Student: The target is citrate lyase holo-[acyl-carrier protein] synthase from Eubacteriales.

Target sequence: MDLAGNNEVTLEEMLDARERRVFLQNSLIQTYNKPIISFTLNIPGPVKVFDKIPETFEEGVRKIRQALCDSAITVYHESEVREKTGYEAFFSADASPLVLKRLMSELEDGTSVGRLYDIDIIRQDGCKVSREETGRPCRTCLICGRPAHECSRSRRHSVEELVMHIEKLLGNTSKVPDNDRMKE

Starting minibinder: NRSEKELLERILRFLLRHFSLSKEFREYIEELLDMVENGEDIDYEEAIDELYYEYFIYGDDYN

In silico complex, binder last:
């Protein structure tokens, strides 16, 4: 795991990944002239991809796809980037940015695992739609329930503590929803 | 040193261009960038570590 920091992302790698994300978003906007759904998992710490991440990410992508399908929203493009800096998905979708933001915020708020979803809607001009524009409250900390940005900025919880809570959360939801595995 | 200064500048410029910062934090980042550009005495390593952990390592709902 920590062999020469192989699984840990460096600052430059994260900065490069964030710049690539912006470039891809802008390229898709130029190509399709539609809003972009930009999805990643909000994982604290320098290890962004661990055991449960691929499964969790794929479930998030399926939920986004299903929500768009259920709303009869045409998708012109879907793509993924899977790197040690995190997995990302992009959708070019034919609906207003506000409709998309509302729909995606329901996914973020609808389950405990949804708290890990970071689903941005990028307008055709490159600007993000905020949660406040939909009237939804800010997101809360996984551990204490305070505003999430307040906890992260103050480092109220250690990275190890946050990761442990996330792993517990993902272990409880990696199975069927009723979690009735009769093994023991 | 010079490489740490350049890295801090890159971080600050990326945040200003690509993050939705509150007015207060945007002003803070702009002031810090001005200090770096003017050669003021800044602990580059400490500033880099703080920004890295806040914006790139801890989960960030500012996206």
């Amino acid at each position: 795991m920590d062999l020469a920091g192989n699984n840990e992302v460096t600052l430059e790698e994260m900065l490069d990944a964030r710049e690539r994300r912006v470039f891809l978003q802008n390229s898709l906007i130029q190509t399709y002239n539609k809003p972009i759904i930009s999805f990643t998992l909000n994982i604290p710490g320098p290890v962004k991809v661990f055991d449960k991440i691929p499964e969790t990410f794929e479930e998030g992508v399926r939920k986004i796809r299903q929500a768009l399908c259920d709303s009869a929203i045409t998708v012109y493009h879907e793509s993924e980037v899977r790197e040690k800096t995190g997995y990302e998905a992009f959708f070019s979708a034919d609906a207003s940015p506000l409709v998309l933001k509302r729909l995606m915020s329901e996914l973020e708020d609808g389950t405990s695992v949804g708290r890990l979803y970071d689903i941005d809607i990028i307008r055709q001009d490159g600007c993000k739609v905020s949660r406040e524009e939909t009237g939804r409250p800010c997101r809360t900390c996984l551990i204490c329930g305070r505003p999430a940005h307040e906890c992260s900025r103050s480092r109220r919880h250690s990275v190890e503590e946050l990761v442990m809570h996330i792993e517990k959360l993902l272990g409880n939801t990696s199975k069927v929803p009723d979690n009735d595995r009769m093994k023991e | 040193n010079r490489s740490e200064k350049e890295l801090l500048e890159r971080i600050l410029r990326f945040l200003l261009r690509h993050f939705s910062l509150s007015k207060e934090f945007r002003e803070y980042i702009e002031e810090l960038l001005d200090m770096v550009e003017n050669g003021e005495d800044i602990d580059y390593e400490e500033a880099i570590d703080e920004l890295y952990y806040e914006y790139f390592i801890y989960g960030d709902d500012y996206n």

All structures and binding outcomes here are computed predictions, not measurements. What does the binder mutation F25D do?

Tutor: Phe25, in helix 2, has no steady contact with the target. The candidate ranks far better and becomes the template. Asp25 forms a salt bridge with target Arg153, and binder Phe19 now rests against target Arg18. Placing a negative charge near an arginine probably explains the gain.

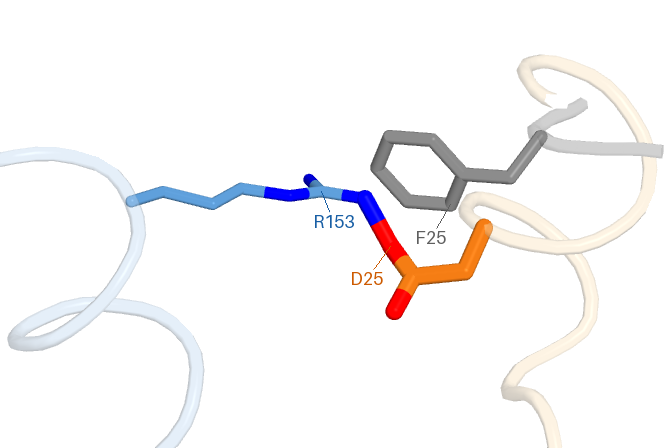
F25D beside target Arg153, with the old side chain gray, the new one orange and target residues blue. These views use one predicted model apiece and draw its polar contacts as dashes; the description keeps to bonds found in a majority of the models.

Student: What about Y53W, in helix 3?

Tutor: Tyr53 lies against target Arg155 and hydrogen-bonds to the backbone of His157. Computed binding goes down, so tyrosine stays. Trp53 touches target Arg155 and Val159, but bonds to the Ser152 backbone instead. Its larger ring may fit awkwardly.

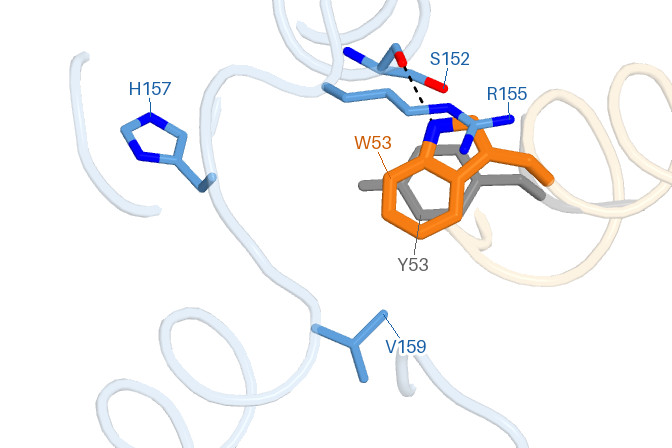
Y53W with target Ser152, Arg155, His157 and Val159.

Student: And a smaller residue there, Y53T?

Tutor: This removes the ring that meets target Arg155 and His157. The candidate ranks about level with the template and is not kept. Thr53 only grazes Arg155, and binder Tyr58 loses contact with target Ser152, so the ring at 53 seems dispensable.

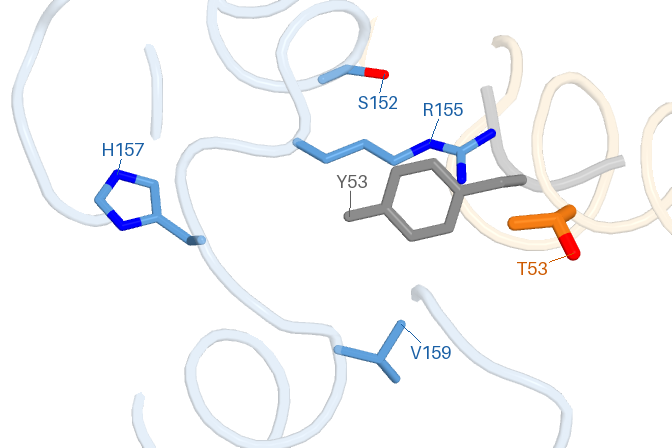
Y53T with target Ser152, Arg155, His157 and Val159.

Student: How does Y53F compare?

Tutor: It deletes just the hydroxyl, tyrosine's link to the target His157 backbone. Computed binding holds steady, and the template stands. Phe53 sits against target Arg155 and Val159. Losing that hydrogen bond therefore seems cheap, leaving bulk as tryptophan's likelier problem.

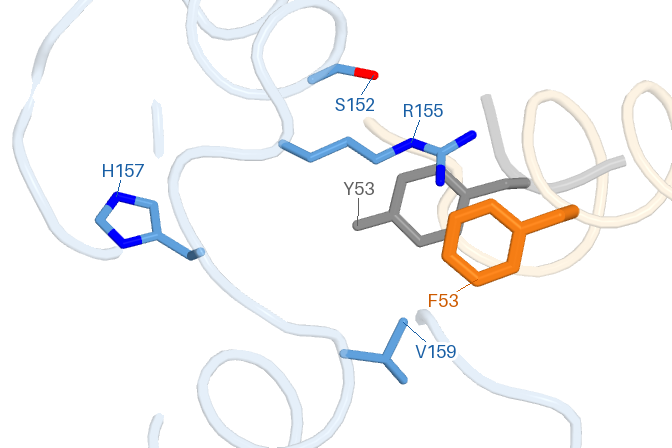
Y53F with target Ser152, Arg155, His157 and Val159.

Student: What happens with Y58H and D60M together?

Tutor: Tyr58, in helix 3, contacts target Ser152 and Leu162, while Asp60, in the following loop, brushes target Asn42. The modelled interaction is about as strong as before, and neither is kept. His58 retains both contacts and adds target Arg155, Val159 and a hydrogen bond to the His157 backbone. Met60 settles against Asn42, and nearby loop contacts rearrange. Extra contacts need not bring a gain, though the mutations could offset each other.

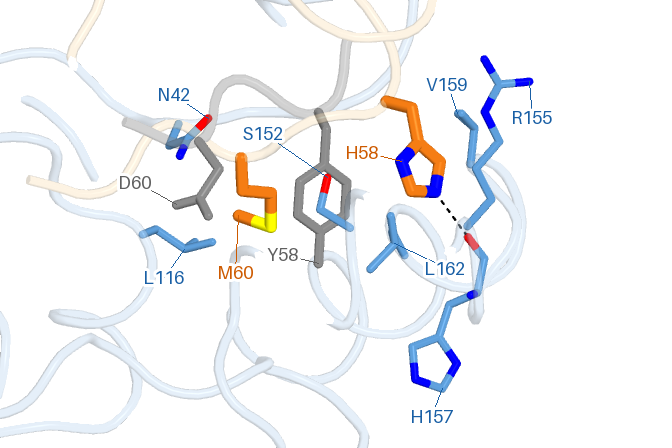
Y58H and D60M with target residues including Asn42, Ser152, His157 and Leu162.

Student: And D60A alone?

Tutor: Asp60 has only that light contact with target Asn42. The ranking hardly moves, so the template stays. Ala60 skims target Ser152, while binder Asp61 gains a salt bridge with target Arg18. The acid at 60 appears unnecessary.

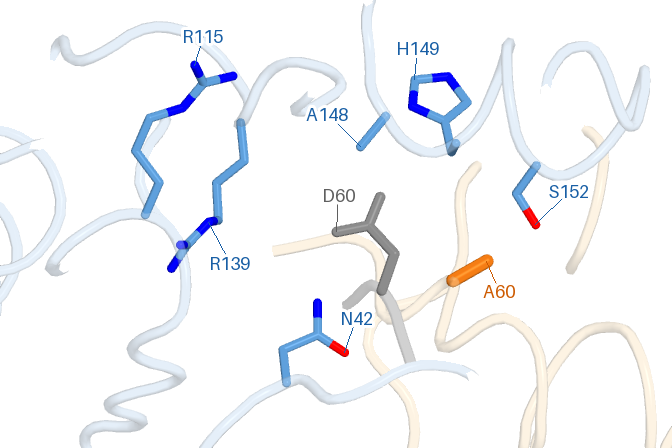
D60A with target residues including Asn42 and Ser152.

Student: What if the acid is lengthened, with D60E?

Tutor: That extends the side chain near target Asn42 by one carbon. Predicted binding is essentially unchanged, and Asp60 remains. Glu60 pairs with target Arg18, but binder Tyr62 loses contact with target His149. An exposed salt bridge may barely repay the cost of shedding water.

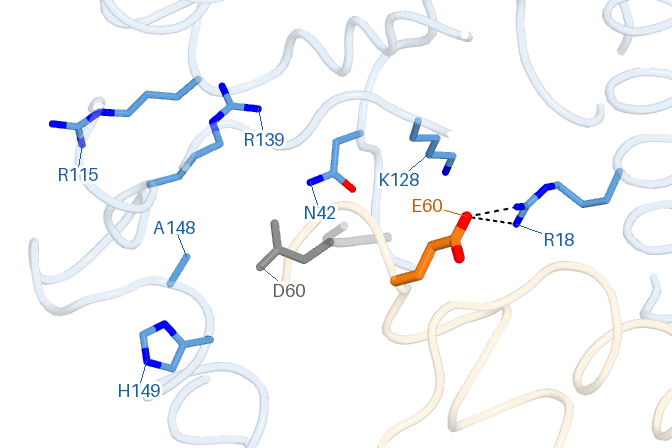
D60E with target residues including Arg18, Asn42 and His149.

Student: How do Y52I and F56E fare together?

Tutor: Both are in helix 3. Tyr52 touches target Thr10 and Leu11 and hydrogen-bonds to the Val9 backbone. Phe56 covers target Leu11 and Leu15, and its backbone bonds to Lys48. The candidate ranks far worse and is dropped. Ile52 keeps only Leu11, Glu56 scarcely reaches target Arg18, and the binder shifts. Binder Asp25 loses its salt bridge, and Ile57 its backbone hydrogen bond to target Gly45. A charge facing leucines is a plausible cause, but this pair cannot separate the two effects.

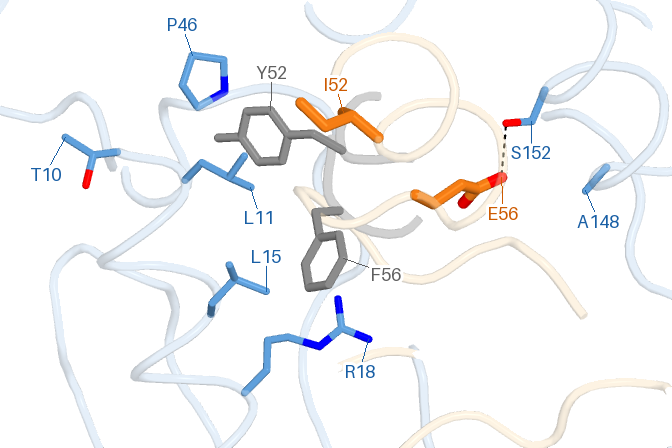
Y52I and F56E with target residues including Thr10, Leu11, Leu15 and Arg18.

Student: What does G59Y do?

Tutor: Gly59, in the binder's loop, makes only glancing contact with target Asn42. Computed binding stays about the same, so glycine is retained. Tyr59 reaches target Leu142, a contact that seems to add little.

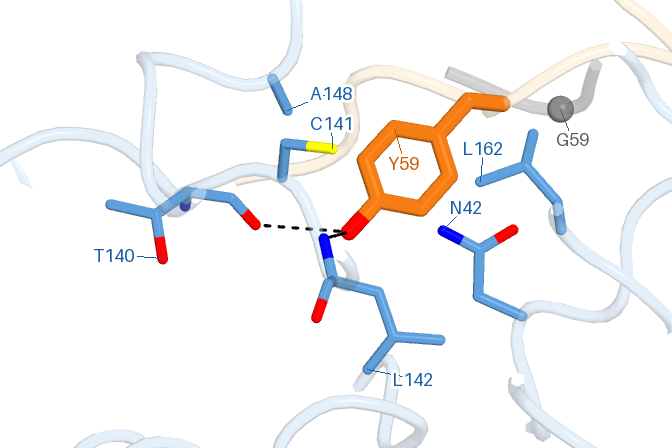
G59Y near target Asn42 and Leu142, with the old binder laid onto the new pose.

Student: And F56L?

Tutor: Phe56 is the ring over target Leu11 and Leu15. The modelled interaction gets much weaker, and the template stands. Leu56 barely reaches target Leu11, Met14 and Arg18, and the hydrogen bonds from binder Tyr52 and Ile57 to the target backbone disappear. Hydrophobicity alone seems insufficient: the ring's size and shape probably seat this helix.

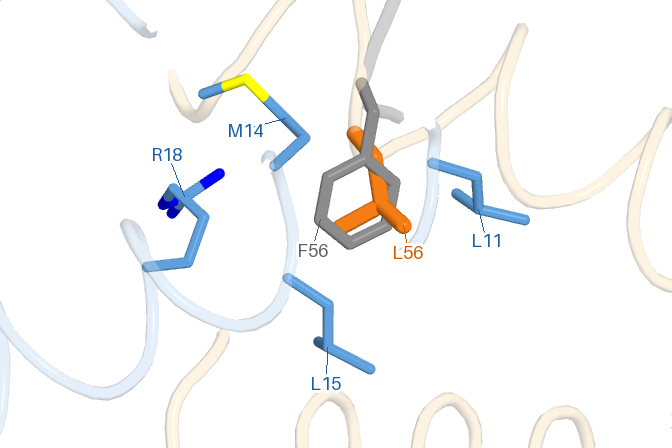
F56L with target Leu11, Met14, Leu15 and Arg18.

Student: What about Y53E with N63S?

Tutor: Tyr53 meets target Arg155 and His157, while the binder's terminal Asn63 brushes target Lys101, Ser130 and Arg131. The pair ranks much like the template and is not carried forward. Glu53 forms a salt bridge with Arg155, perhaps replacing what the ring provides, and Ser63 lightly touches target Asp118 and Asp120.

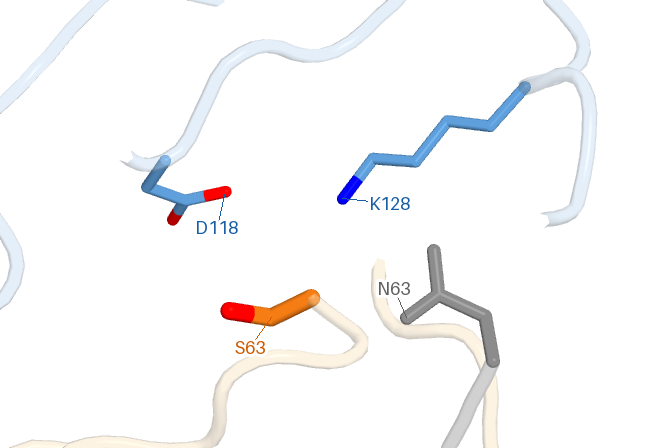
N63S near target Asp118 and Lys128, with the old binder laid onto the new pose.

Student: How does F14V fare, in helix 1?

Tutor: Phe14 lies along a target helix, touching Leu15, Arg18, Glu19 and Val22. The mutation is predicted to boost binding and joins the template. Val14 keeps all but Val22. Binder Ile11 gains target Leu15 and binder Tyr62 gains target Ala148, while binder Leu7 loses target Glu12. A smaller side chain may let the helices fit together more snugly.

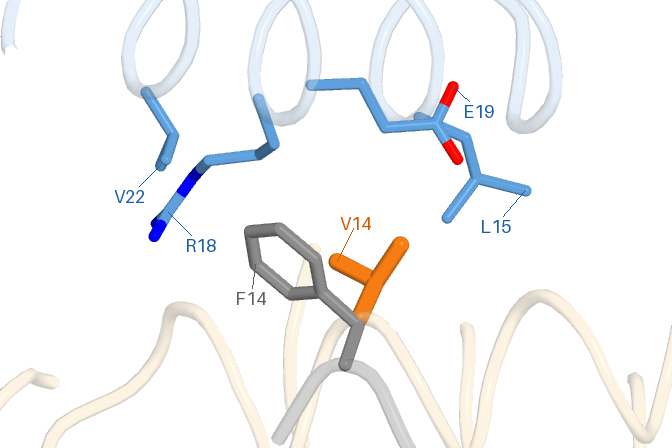
F14V with target Leu15, Arg18, Glu19 and Val22.

Student: And Y52F with D61G?

Tutor: In this template, Tyr52 bonds to the target Val9 backbone and touches Leu11. Loop residue Asp61 only skims target Asn42, Asp118 and Arg139. Computed binding goes up, and both mutations are kept. Phe52 rests on target Thr10 and Leu11, and Gly61 grazes Asn42. Binder Leu7, Ser20 and Tyr62 gain contacts with target Leu11, Lys128 and Cys151, respectively. A plain ring may suit the nonpolar patch, or glycine may relax the loop, but neither can be credited alone.

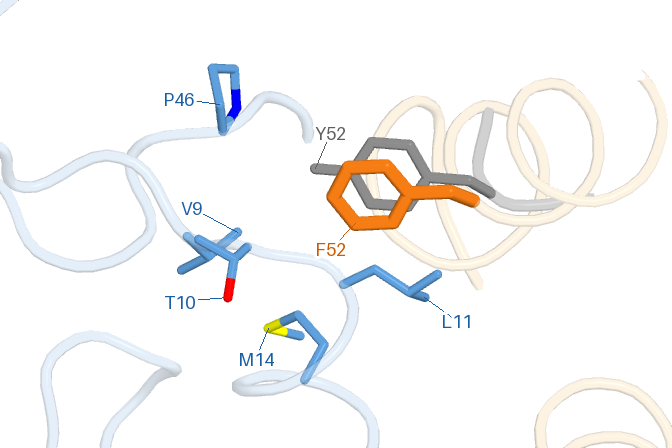
Y52F with target Val9, Thr10, Leu11, Met14 and Pro46.

Student: What does F56R do?

Tutor: Phe56 now covers target Leu11, Met14 and Leu15. The mutation is predicted to diminish binding greatly and is discarded. Arg56 merely brushes target Pro44 and Ser152 as the binder shifts, breaking its hydrogen bonds to target Gly45 and Lys128. A flexible, charged side chain probably cannot replace a flat ring on this greasy surface.

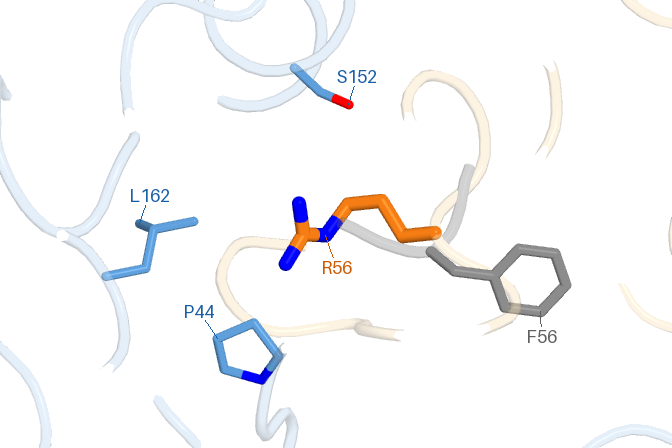
F56R near target Pro44, Ser152 and Leu162, with the old binder laid onto the new pose.

Student: And R10K?

Tutor: Arg10, in helix 1, leans on target Leu15 and forms salt bridges with Asp16 and Glu19. The candidate ranks worse, so arginine stays. Lys10 keeps Leu15 and Asp16 but misses Glu19. Elsewhere some packing is gained, but binder Ser20 loses its hydrogen bond to target Lys128. Arginine's broad charged group probably spans both acids more easily.

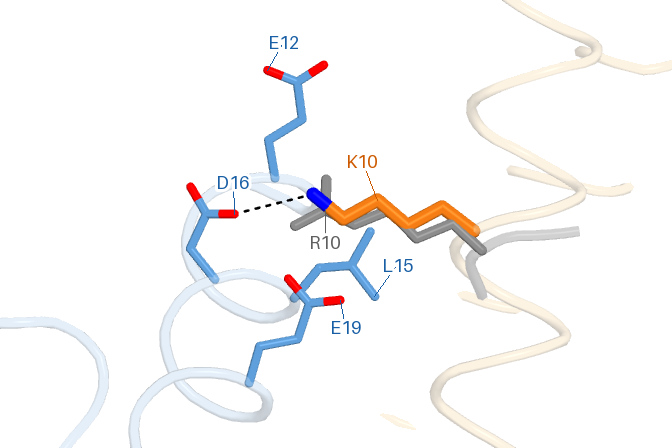
R10K with target Glu12, Leu15, Asp16 and Glu19.

Student: Which candidate ranks best overall?

Tutor: The one carrying F14V, F25D, Y52F and D61G, which ranks far better than the start.

Its sequence: NRSEKELLERILRVLLRHFSLSKEDREYIEELLDMVENGEDIDYEEAIDELFYEYFIYGDGYN

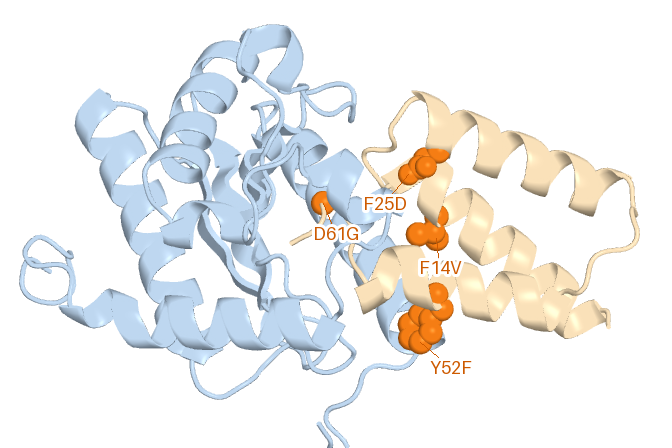
The final complex, with the target pale blue, the binder pale orange and side chains that differ from the start as orange spheres.

Student: What does this target want from a binder?

Tutor: The predictions favor nonpolar cover for target Leu11, Met14 and Leu15, centred on binder Phe56 and supported by Leu7, Ile11, Phe52 and a compact Val14. Binder Ile57 adds a backbone hydrogen bond to target Gly45, while binder Tyr58 and Tyr62 lie against target Ser152 and Leu162.

They also favor arginine at binder position 10, facing target Asp16 and Glu19, and aspartate at 25. The latter's salt bridge to target Arg153 is not among the final complex's contacts, so its exact role is uncertain. Binder positions 53, 59 and 60 look fairly tolerant. The changes to avoid are tryptophan at 53, lysine at 10 and, above all, replacing Phe56 with a smaller or charged residue.